Minibinder variants against a histidine phosphatase family protein

The target is a histidine phosphatase family protein from Burkholderiales.

Target sequence: MNTKKLWLVRHAQPLIKKGICYGQLDVAVDTKANLDAARDLAIELKKSEERALLVYFSGLQRTEQFVNALQAHVPNLHCVIDERLKEMDFGLWEGQAWSDIPKDEIDRWTRDFGEYRFGGVESCNEVLQRVAAAYQDCLRMLQASTVLQRSEQAQQPTDIVWVTHAGVIRALTYYLQNRKCKIEQAAQWPLETPDFGAWICLDLPPQYPPLN

Starting binder sequence: MSKNYTPEERAEVQEEVLKRLLLLAIFYDDIKTKEQLRALLDKHMIDDGLDPGNKEIDGFDNLYDRLVKEFFG

A model of the two together, with the target as the first chain:
Amino acid sequence: MNTKKLWLVRHAQPLIKKGICYGQLDVAVDTKANLDAARDLAIELKKSEERALLVYFSGLQRTEQFVNALQAHVPNLHCVIDERLKEMDFGLWEGQAWSDIPKDEIDRWTRDFGEYRFGGVESCNEVLQRVAAAYQDCLRMLQASTVLQRSEQAQQPTDIVWVTHAGVIRALTYYLQNRKCKIEQAAQWPLETPDFGAWICLDLPPQYPPLN
Amino acid sequence: MSKNYTPEERAEVQEEVLKRLLLLAIFYDDIKTKEQLRALLDKHMIDDGLDPGNKEIDGFDNLYDRLVKEFFG
Repeated sequence: MNTKKLWLVRHAQPLIKKGICYGQLDVAVDTKANLDAARDLAIELKKSEERALLVYFSGLQRTEQFVNALQAHVPNLHCVIDERLKEMDFGLWEGQAWSDIPKDEIDRWTRDFGEYRFGGVESCNEVLQRVAAAYQDCLRMLQASTVLQRSEQAQQPTDIVWVTHAGVIRALTYYLQNRKCKIEQAAQWPLETPDFGAWICLDLPPQYPPLN
Repeated sequence: MSKNYTPEERAEVQEEVLKRLLLLAIFYDDIKTKEQLRALLDKHMIDDGLDPGNKEIDGFDNLYDRLVKEFFG
């Protein structure tokens, strides 16, 4: 069975104090943690030598650093920036301790979780929309590649790698489970994410067969 | 700092605290243990004018048990 995979990778341990809201704040990663995590992923990716890899990363420093470290182990990777893979933009609250954010702001967010632009910039529904769009574009690209190859003998299985952030992984998981770009309550958000530098792997749906 | 809430008002405050803590625990990536969750609950109860030492059955401990189920199974 020619099952293509989507690897959802969370960036390595960021260089920021615990409890700080950072969102799209462009923080770097711990160098050793990043090198170790990239090596571990490379080992896992190499178990399927016959598979082509297409890597997307958010363009934030912490995901770019991971991709650079990965390339040392898997040379000639095709890597593309997709800014839709950036963490949620927490706007005004970025750089502040979560414990210092006004209670009234958290309460407004809980009362209108999907639509309230916490920090003034981006809502959870807007994150869902851009993450779902990025996912759909990956499927369309894989379908277009299949059609342009006129022969099954020329097809190679292609895995997609997203080097991204916890919120994006939660958003995609929610979208795949519910087929919706709308969320109403924080409790509906998937609670499990990979740890810093870890990943989950999903099967991509079968692509549309080419017409004969 | 204790406040005189009706039973209905107390239930509303407890639900607001629960929702706030669920959201914070999802996005506040420092909660890894039940003890850390309890400390966060105690802080928010005090901030909302509730007494974390209150032993009422339908109040404080029930909210903690609900949070533990949500985050730790």

All structures and outcomes here are computed rather than measured, with each change in binding reflecting how a structure prediction model rates that variant's interface.

The first mutant is L23M. In the starting binder, Leu23 sits in helix 1 against the target's Trp109, Thr110 and Phe113. The modelled interface is essentially unchanged, and the starting sequence remains the working design. Methionine keeps both aromatic neighbours and trades Thr110 for the target's Ile106 and Ala186, so one flexible hydrophobic side chain seems able to stand in for another.

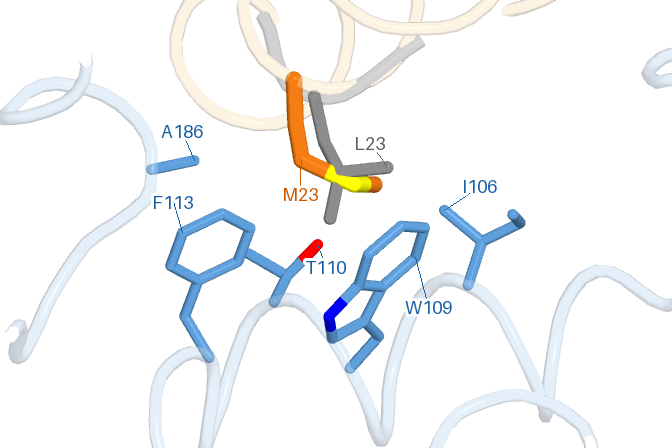
L23M beside the target's Ile106, Trp109, Thr110, Phe113 and Ala186, with the old side chain gray, the new one orange and target residues blue. Throughout, dashed lines are the polar contacts of just the one model drawn; the discussion ignores those that don't recur across predictions.

I26W+Y28S changes helix 1 and the following loop. The binder's Ile26 makes a backbone hydrogen bond to the target's Arg170 and touches that residue, Ala186, Trp189 and Leu191, while Tyr28 rests on the target's Gly19 and Trp98. The modelled interface holds level, and neither substitution is kept. Tryptophan retains the hydrogen bond and exchanges packing against Arg170 for Ala187 and Pro190, while serine touches only Trp98. Both may be neutral, or their effects may cancel.

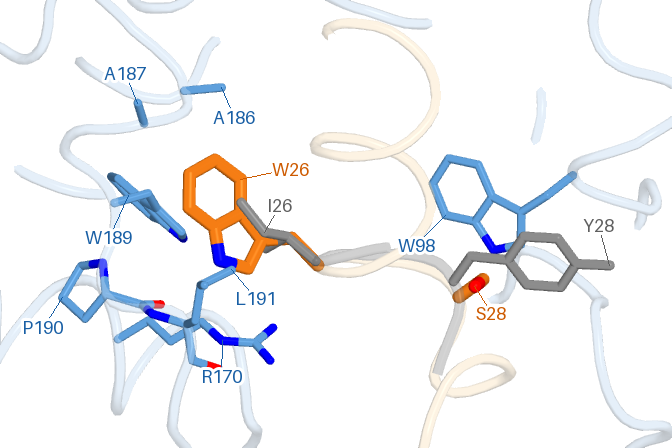
I26W+Y28S with the target's Trp98, Arg170, Ala186, Ala187, Trp189, Pro190 and Leu191.

E16R reverses a charge in helix 1, where the binder's Glu16 lies close to the target's Asp107, also negative. The modelled interface improves greatly, and this mutant becomes the working design. Arg16 now lies against Asp107. The likely reason for the gain is that repulsion between two acids gives way to a pairing of opposite charges.

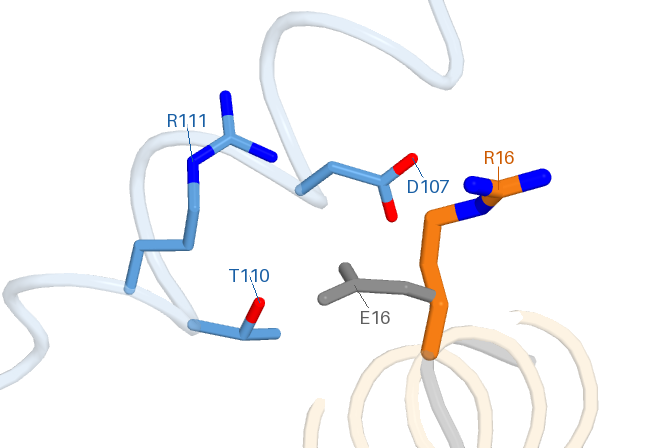
E16R with the target's Asp107, Thr110 and Arg111.

R20K falls one helical turn further along. The binder's Arg20 forms a salt bridge with the target's Asp107 and touches Ile106 and the similarly charged Lys103. The modelled interface deteriorates sharply, so arginine stays. Lysine keeps the salt bridge and remains near Lys103, but its packing moves from Lys103 to the target's Thr110, and the binder's Arg16 loses contact with Asp107. Positive charge alone seems insufficient, and arginine's longer reach and flat, broad tip may help organize this cluster.

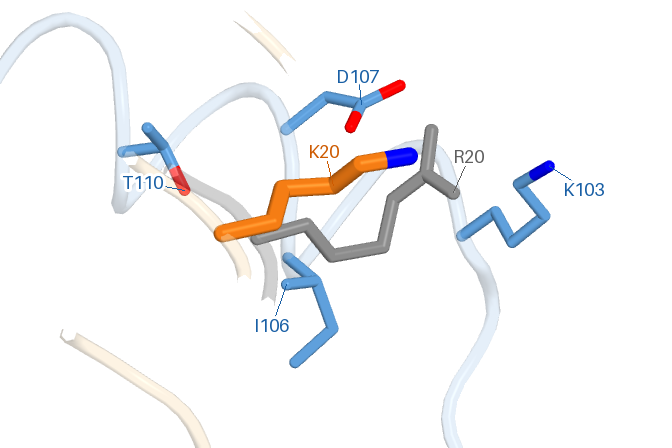
R20K with the target's Lys103, Ile106, Asp107 and Thr110.

L23V shortens the binder's Leu23, which in the working design touches the target's Ile106, Trp109, Thr110 and Phe113. There is no appreciable change in the modelled interface, and leucine is retained. Valine reaches the same residues, suggesting that a smaller hydrocarbon side chain can still cover this patch.

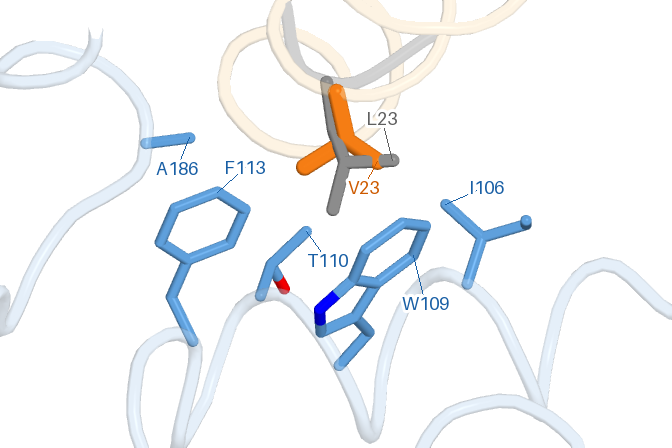
L23V with the target's Ile106, Trp109, Thr110, Phe113 and Ala186.

L23S puts a small polar residue in place of the same leucine, facing the same largely hydrophobic patch. The modelled interface deteriorates by a wide margin, and the mutant is set aside. Serine hydrogen-bonds to the target's Thr110 but loses leucine's packing. Nearby contacts also rearrange, with the binder's Ile26 leaving the target's Leu191 and the binder's Phe27 leaving Phe113. The hydrogen bond probably cannot repay the loss of nonpolar contact.

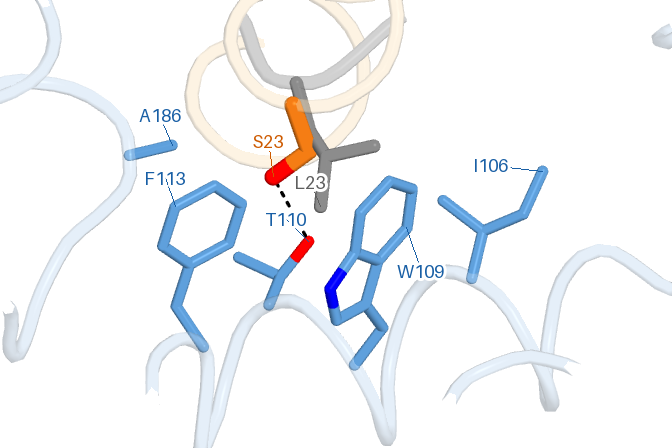
L23S with the target's Ile106, Trp109, Thr110, Phe113 and Ala186.

L23Y places an aromatic ring where leucine meets the target's Ile106, Trp109, Thr110 and Phe113. The result is a large deterioration of the modelled interface, and leucine stays. Tyrosine touches the target's Trp109, Thr110, Phe113 and Ala186 and hydrogen-bonds to the Thr110 backbone, while the binder's Phe27 gains a backbone hydrogen bond to the target's Trp98. These contacts do not explain the loss, though the rigid ring and its hydroxyl may fit less comfortably than an aliphatic chain.

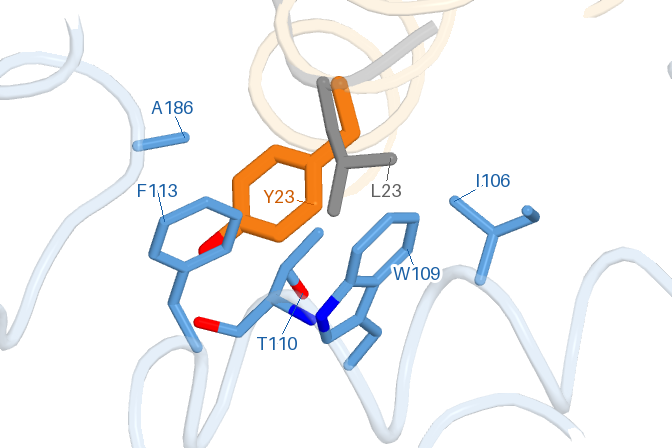
L23Y with the target's Ile106, Trp109, Thr110, Phe113 and Ala186.

E70I lies in helix 3, where the binder's Glu70 only grazes the target's Ala187 and Leu191. The modelled interface stays about the same, and the substitution is not carried forward. Isoleucine makes only glancing contact with Leu191, probably too little for its hydrophobicity to matter.

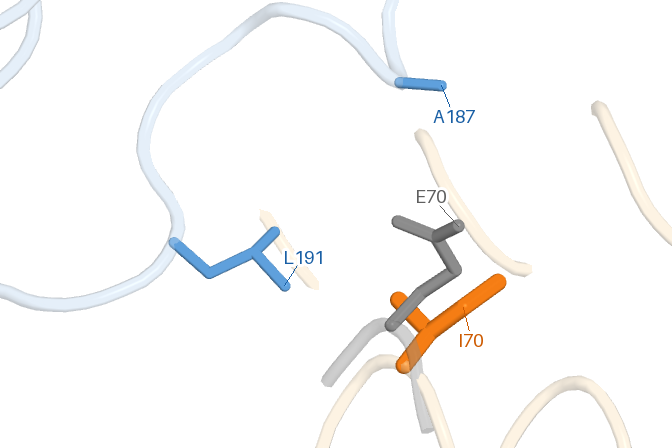
E70I with the target's Ala187 and Leu191.

L22F enlarges the binder's Leu22, a helix 1 residue resting on the target's Ala187. The modelled interface neither improves nor deteriorates appreciably, so leucine remains. Phenylalanine adds the target's Ala186 and Leu191 as neighbours. There appears to be room for the ring, but its wider contact brings no predicted benefit.

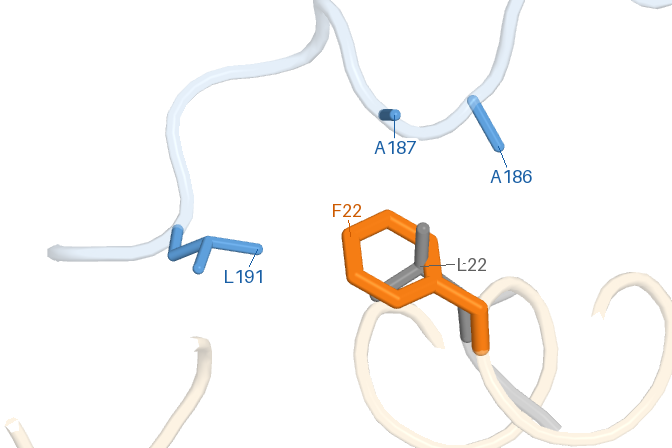
L22F with the target's Ala186, Ala187 and Leu191.

L23D introduces a negative charge where the binder's leucine lies among the target's Ile106, Trp109, Thr110 and Phe113. The modelled interface deteriorates severely, and the mutant is dropped. The binder can no longer be placed reliably, so there are no new contacts to interpret. A plausible cause is the cost of stripping water from a carboxylate to bury it against nonpolar side chains.

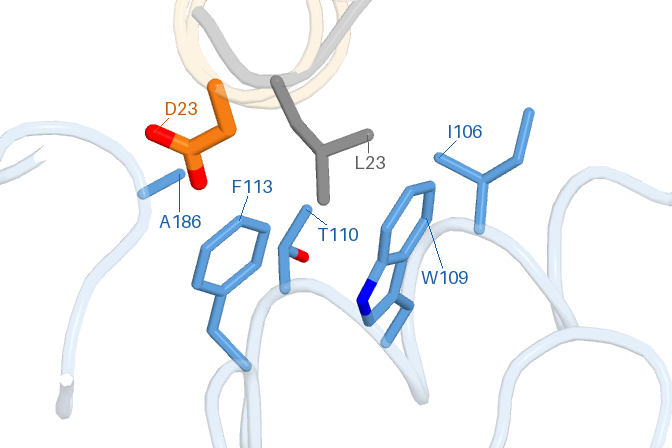
L23D with the target's Ile106, Trp109, Thr110, Phe113 and Ala186.

H44V alters helix 2 at the binder's His44, which has no consistent contact with the target. The modelled interface deteriorates, and histidine is kept. Valine has no consistent contact either, although the binder's Lys43 now touches the target's Ser99. The contacts leave this result unexplained. One possibility is that valine, a weak helix former, disturbs how helix 2 sits.

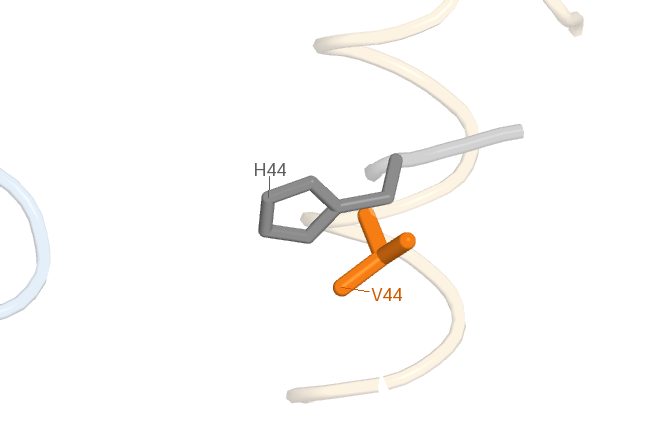
H44V, with no target residue close enough to be drawn.

D47P is also in helix 2, where the binder's Asp47 makes a backbone hydrogen bond to the target's Lys103. The modelled interface deteriorates greatly, leaving the working design as it is. Proline makes no lasting target contact, and the binder shifts position. Its Asp30 loses the target's Lys18 and Gly19, while its Lys32 gains a salt bridge to the target's Asp195. Proline restricts the backbone and lacks an amide hydrogen, so it may distort the helix, with effects that spread to the loop.

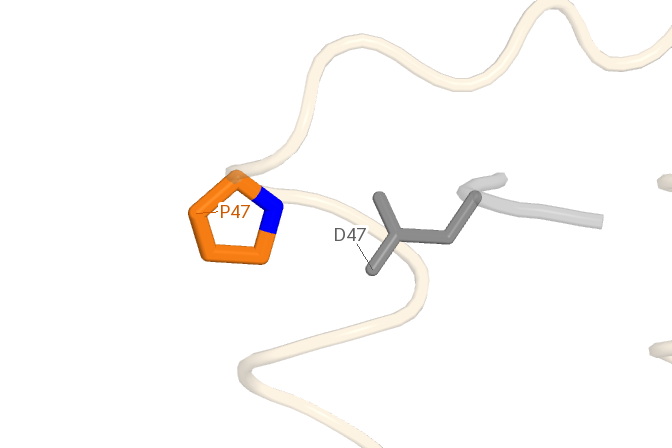
D47P, with the old binder laid onto the new pose and no target residue close enough to be drawn.

D29A+D47I removes two binder acids: loop residue Asp29, which forms a salt bridge with the target's Arg10, and Asp47, with its backbone hydrogen bond to the target's Lys103. A steep deterioration of the modelled interface follows, and both aspartates stay. Alanine has no stable partner, and isoleucine only brushes Lys103. Again the binder's Asp30 loses its hydrogen bond to the target's Gly19, and its Lys32 pairs with the target's Asp195. The lost polar links probably matter, but the effects of the two substitutions cannot be separated.

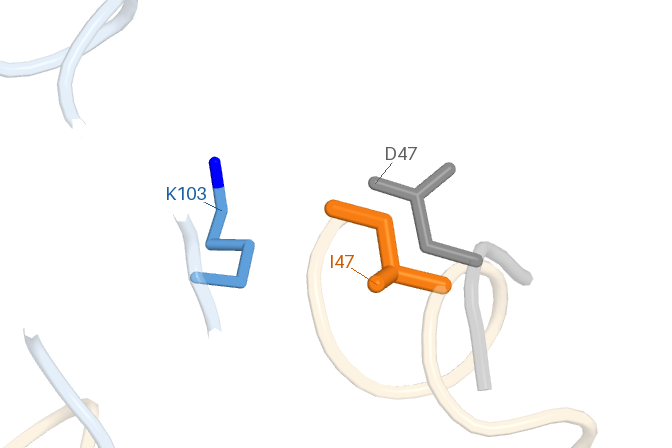
D47I with the target's Lys103.

Y28R replaces the binder's loop tyrosine, which lies against the target's Gly19 and Trp98. The modelled interface improves, and Y28R joins E16R in the working design. Arginine keeps only the Trp98 contact, and the binder's Leu24 now touches that ring too. The binder's Asp29 gives up its salt bridge to the target's Arg10 for a hydrogen bond to Tyr22 and contact with Phe196. The gain may come from attraction between the cation and the aromatic ring, from a better seated loop, or from both.

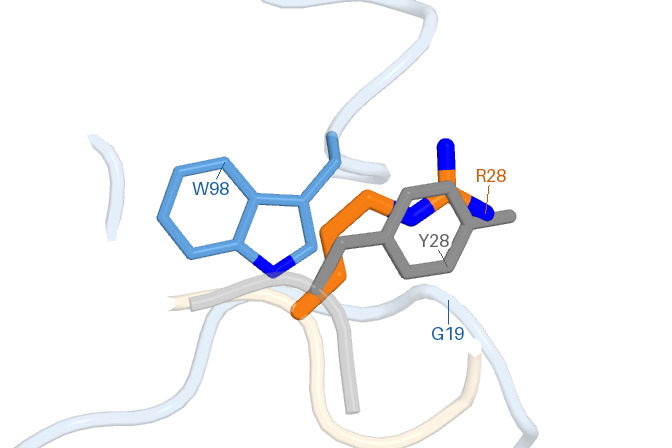
Y28R with the target's Gly19 and Trp98.

R20F+L23F puts two aromatic rings on helix 1. The binder's Arg20 pairs with the target's Asp107 and touches Lys103 and Ile106, while Leu23 covers the target's Ile106, Trp109, Thr110 and Phe113. The modelled interface deteriorates drastically, and the pair is discarded. The prediction yields no dependable binding arrangement. Losing the salt bridge and crowding the helix face are both plausible causes, and neither substitution can be singled out.

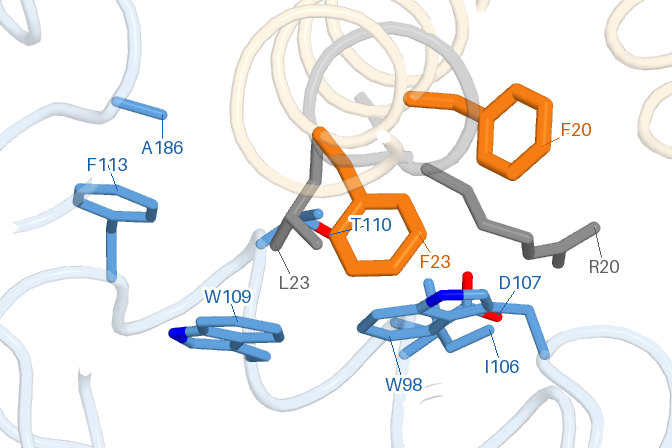
R20F+L23F with the target's Trp98, Ile106, Asp107, Trp109, Thr110, Phe113 and Ala186.

D30Y changes the binder's Asp30, a loop residue that touches the target's Lys18 and hydrogen-bonds to the Gly19 backbone. The modelled interface deteriorates, so aspartate is retained. Tyrosine lies against both residues without the hydrogen bond. The binder's Leu24 loses the target's Trp98, and its Asp29 returns from the target's Tyr22 and Phe196 to Arg10. The short acid probably anchors the loop in a way that the larger ring does not.

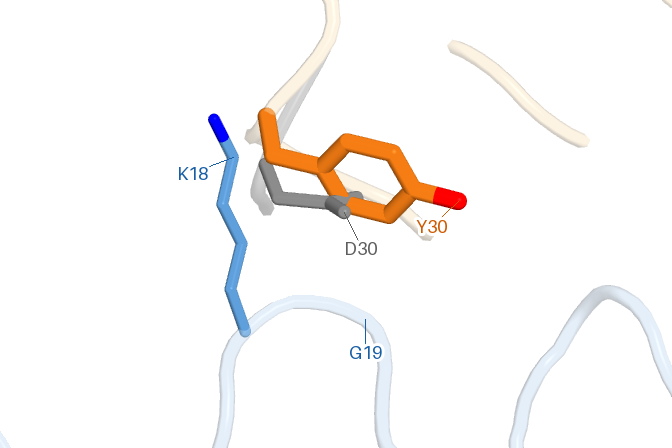
D30Y with the target's Lys18 and Gly19.

L18Y+E70H combines substitutions in helices 1 and 3. The binder's Leu18 has no regular target partner, and its Glu70 only skims the target's Ala187 and Leu191. The modelled interface improves, and both enter the working design. His70 settles against Ala187 and Leu191, while Tyr18 still lacks a regular partner. The binder's Leu22 gains the target's Ala186, and its Ile26 stops packing against the target's Arg170. The histidine ring may cover this nonpolar surface better than glutamate, but tyrosine could act through the binder's fold, so neither takes the credit alone.

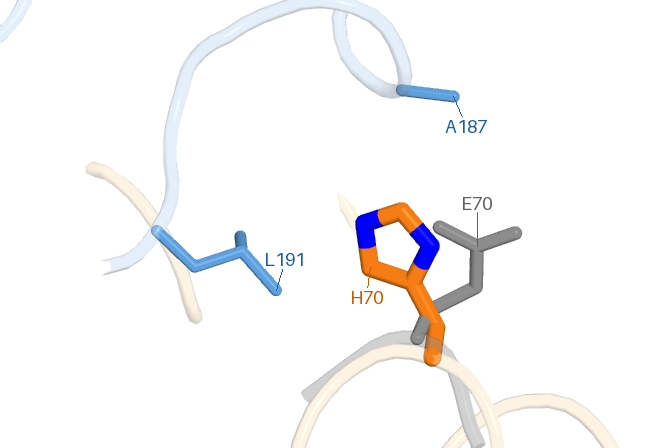
E70H with the target's Ala187 and Leu191.

The best design of the series is E16R+L18Y+Y28R+E70H. Its modelled interface is confidently predicted and greatly improved over that of the starting binder.

Final binder sequence: MSKNYTPEERAEVQERVYKRLLLLAIFRDDIKTKEQLRALLDKHMIDDGLDPGNKEIDGFDNLYDRLVKHFFG

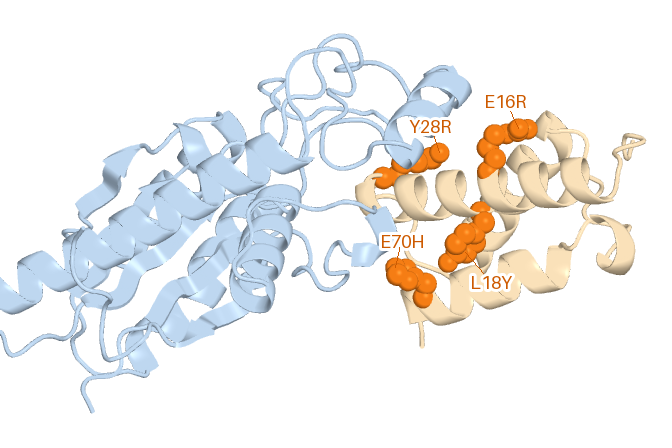
The whole final complex, with the target pale blue, the binder pale orange and the side chains of E16R+L18Y+Y28R+E70H as orange spheres.

The predictions favor a binder whose helix 1 presents a hydrophobic face with arginines beside it. Binder position 23 suits a nonpolar, nonaromatic side chain against the target's Trp109 and Phe113. Leucine, methionine and valine are comparable there, whereas serine, aspartate and tyrosine fare far worse. The binder's Phe27, never varied, sits among the target's Phe90, Trp98, Trp109, Phe113 and Trp189, and binder residues Leu22, Leu24 and Ile26 extend the nonpolar face. Arginine is favored at binder positions 16 and 20, both of which form salt bridges with the target's Asp107 in the final model.

In the binder's loop, the predictions favor arginine at 28 against the target's Trp98 and aspartate at 30 for its hydrogen bond to the target's Gly19. The binder's Asp29, changed only as part of a pair, reaches the target's Arg10, Tyr22 and Phe196 in the final model. Helix 2 does best with His44 left in place and with Asp47 and Asp48 facing the target's Lys103. In helix 3, histidine at 70 covers the target's Ala187 and Leu191, with a benefit seen only alongside the binder's Tyr18.

The predictions disfavor an acid at binder position 16, lysine at 20, tyrosine at 30, valine at 44 and proline at 47. Extra bulk facing the target's Ala186 to Leu191 stretch brings no predicted gain at binder position 22, or at 26 in the pairing tried. Overall, they favor matched charges and intact hydrogen bonds around a closely fitting hydrophobic centre.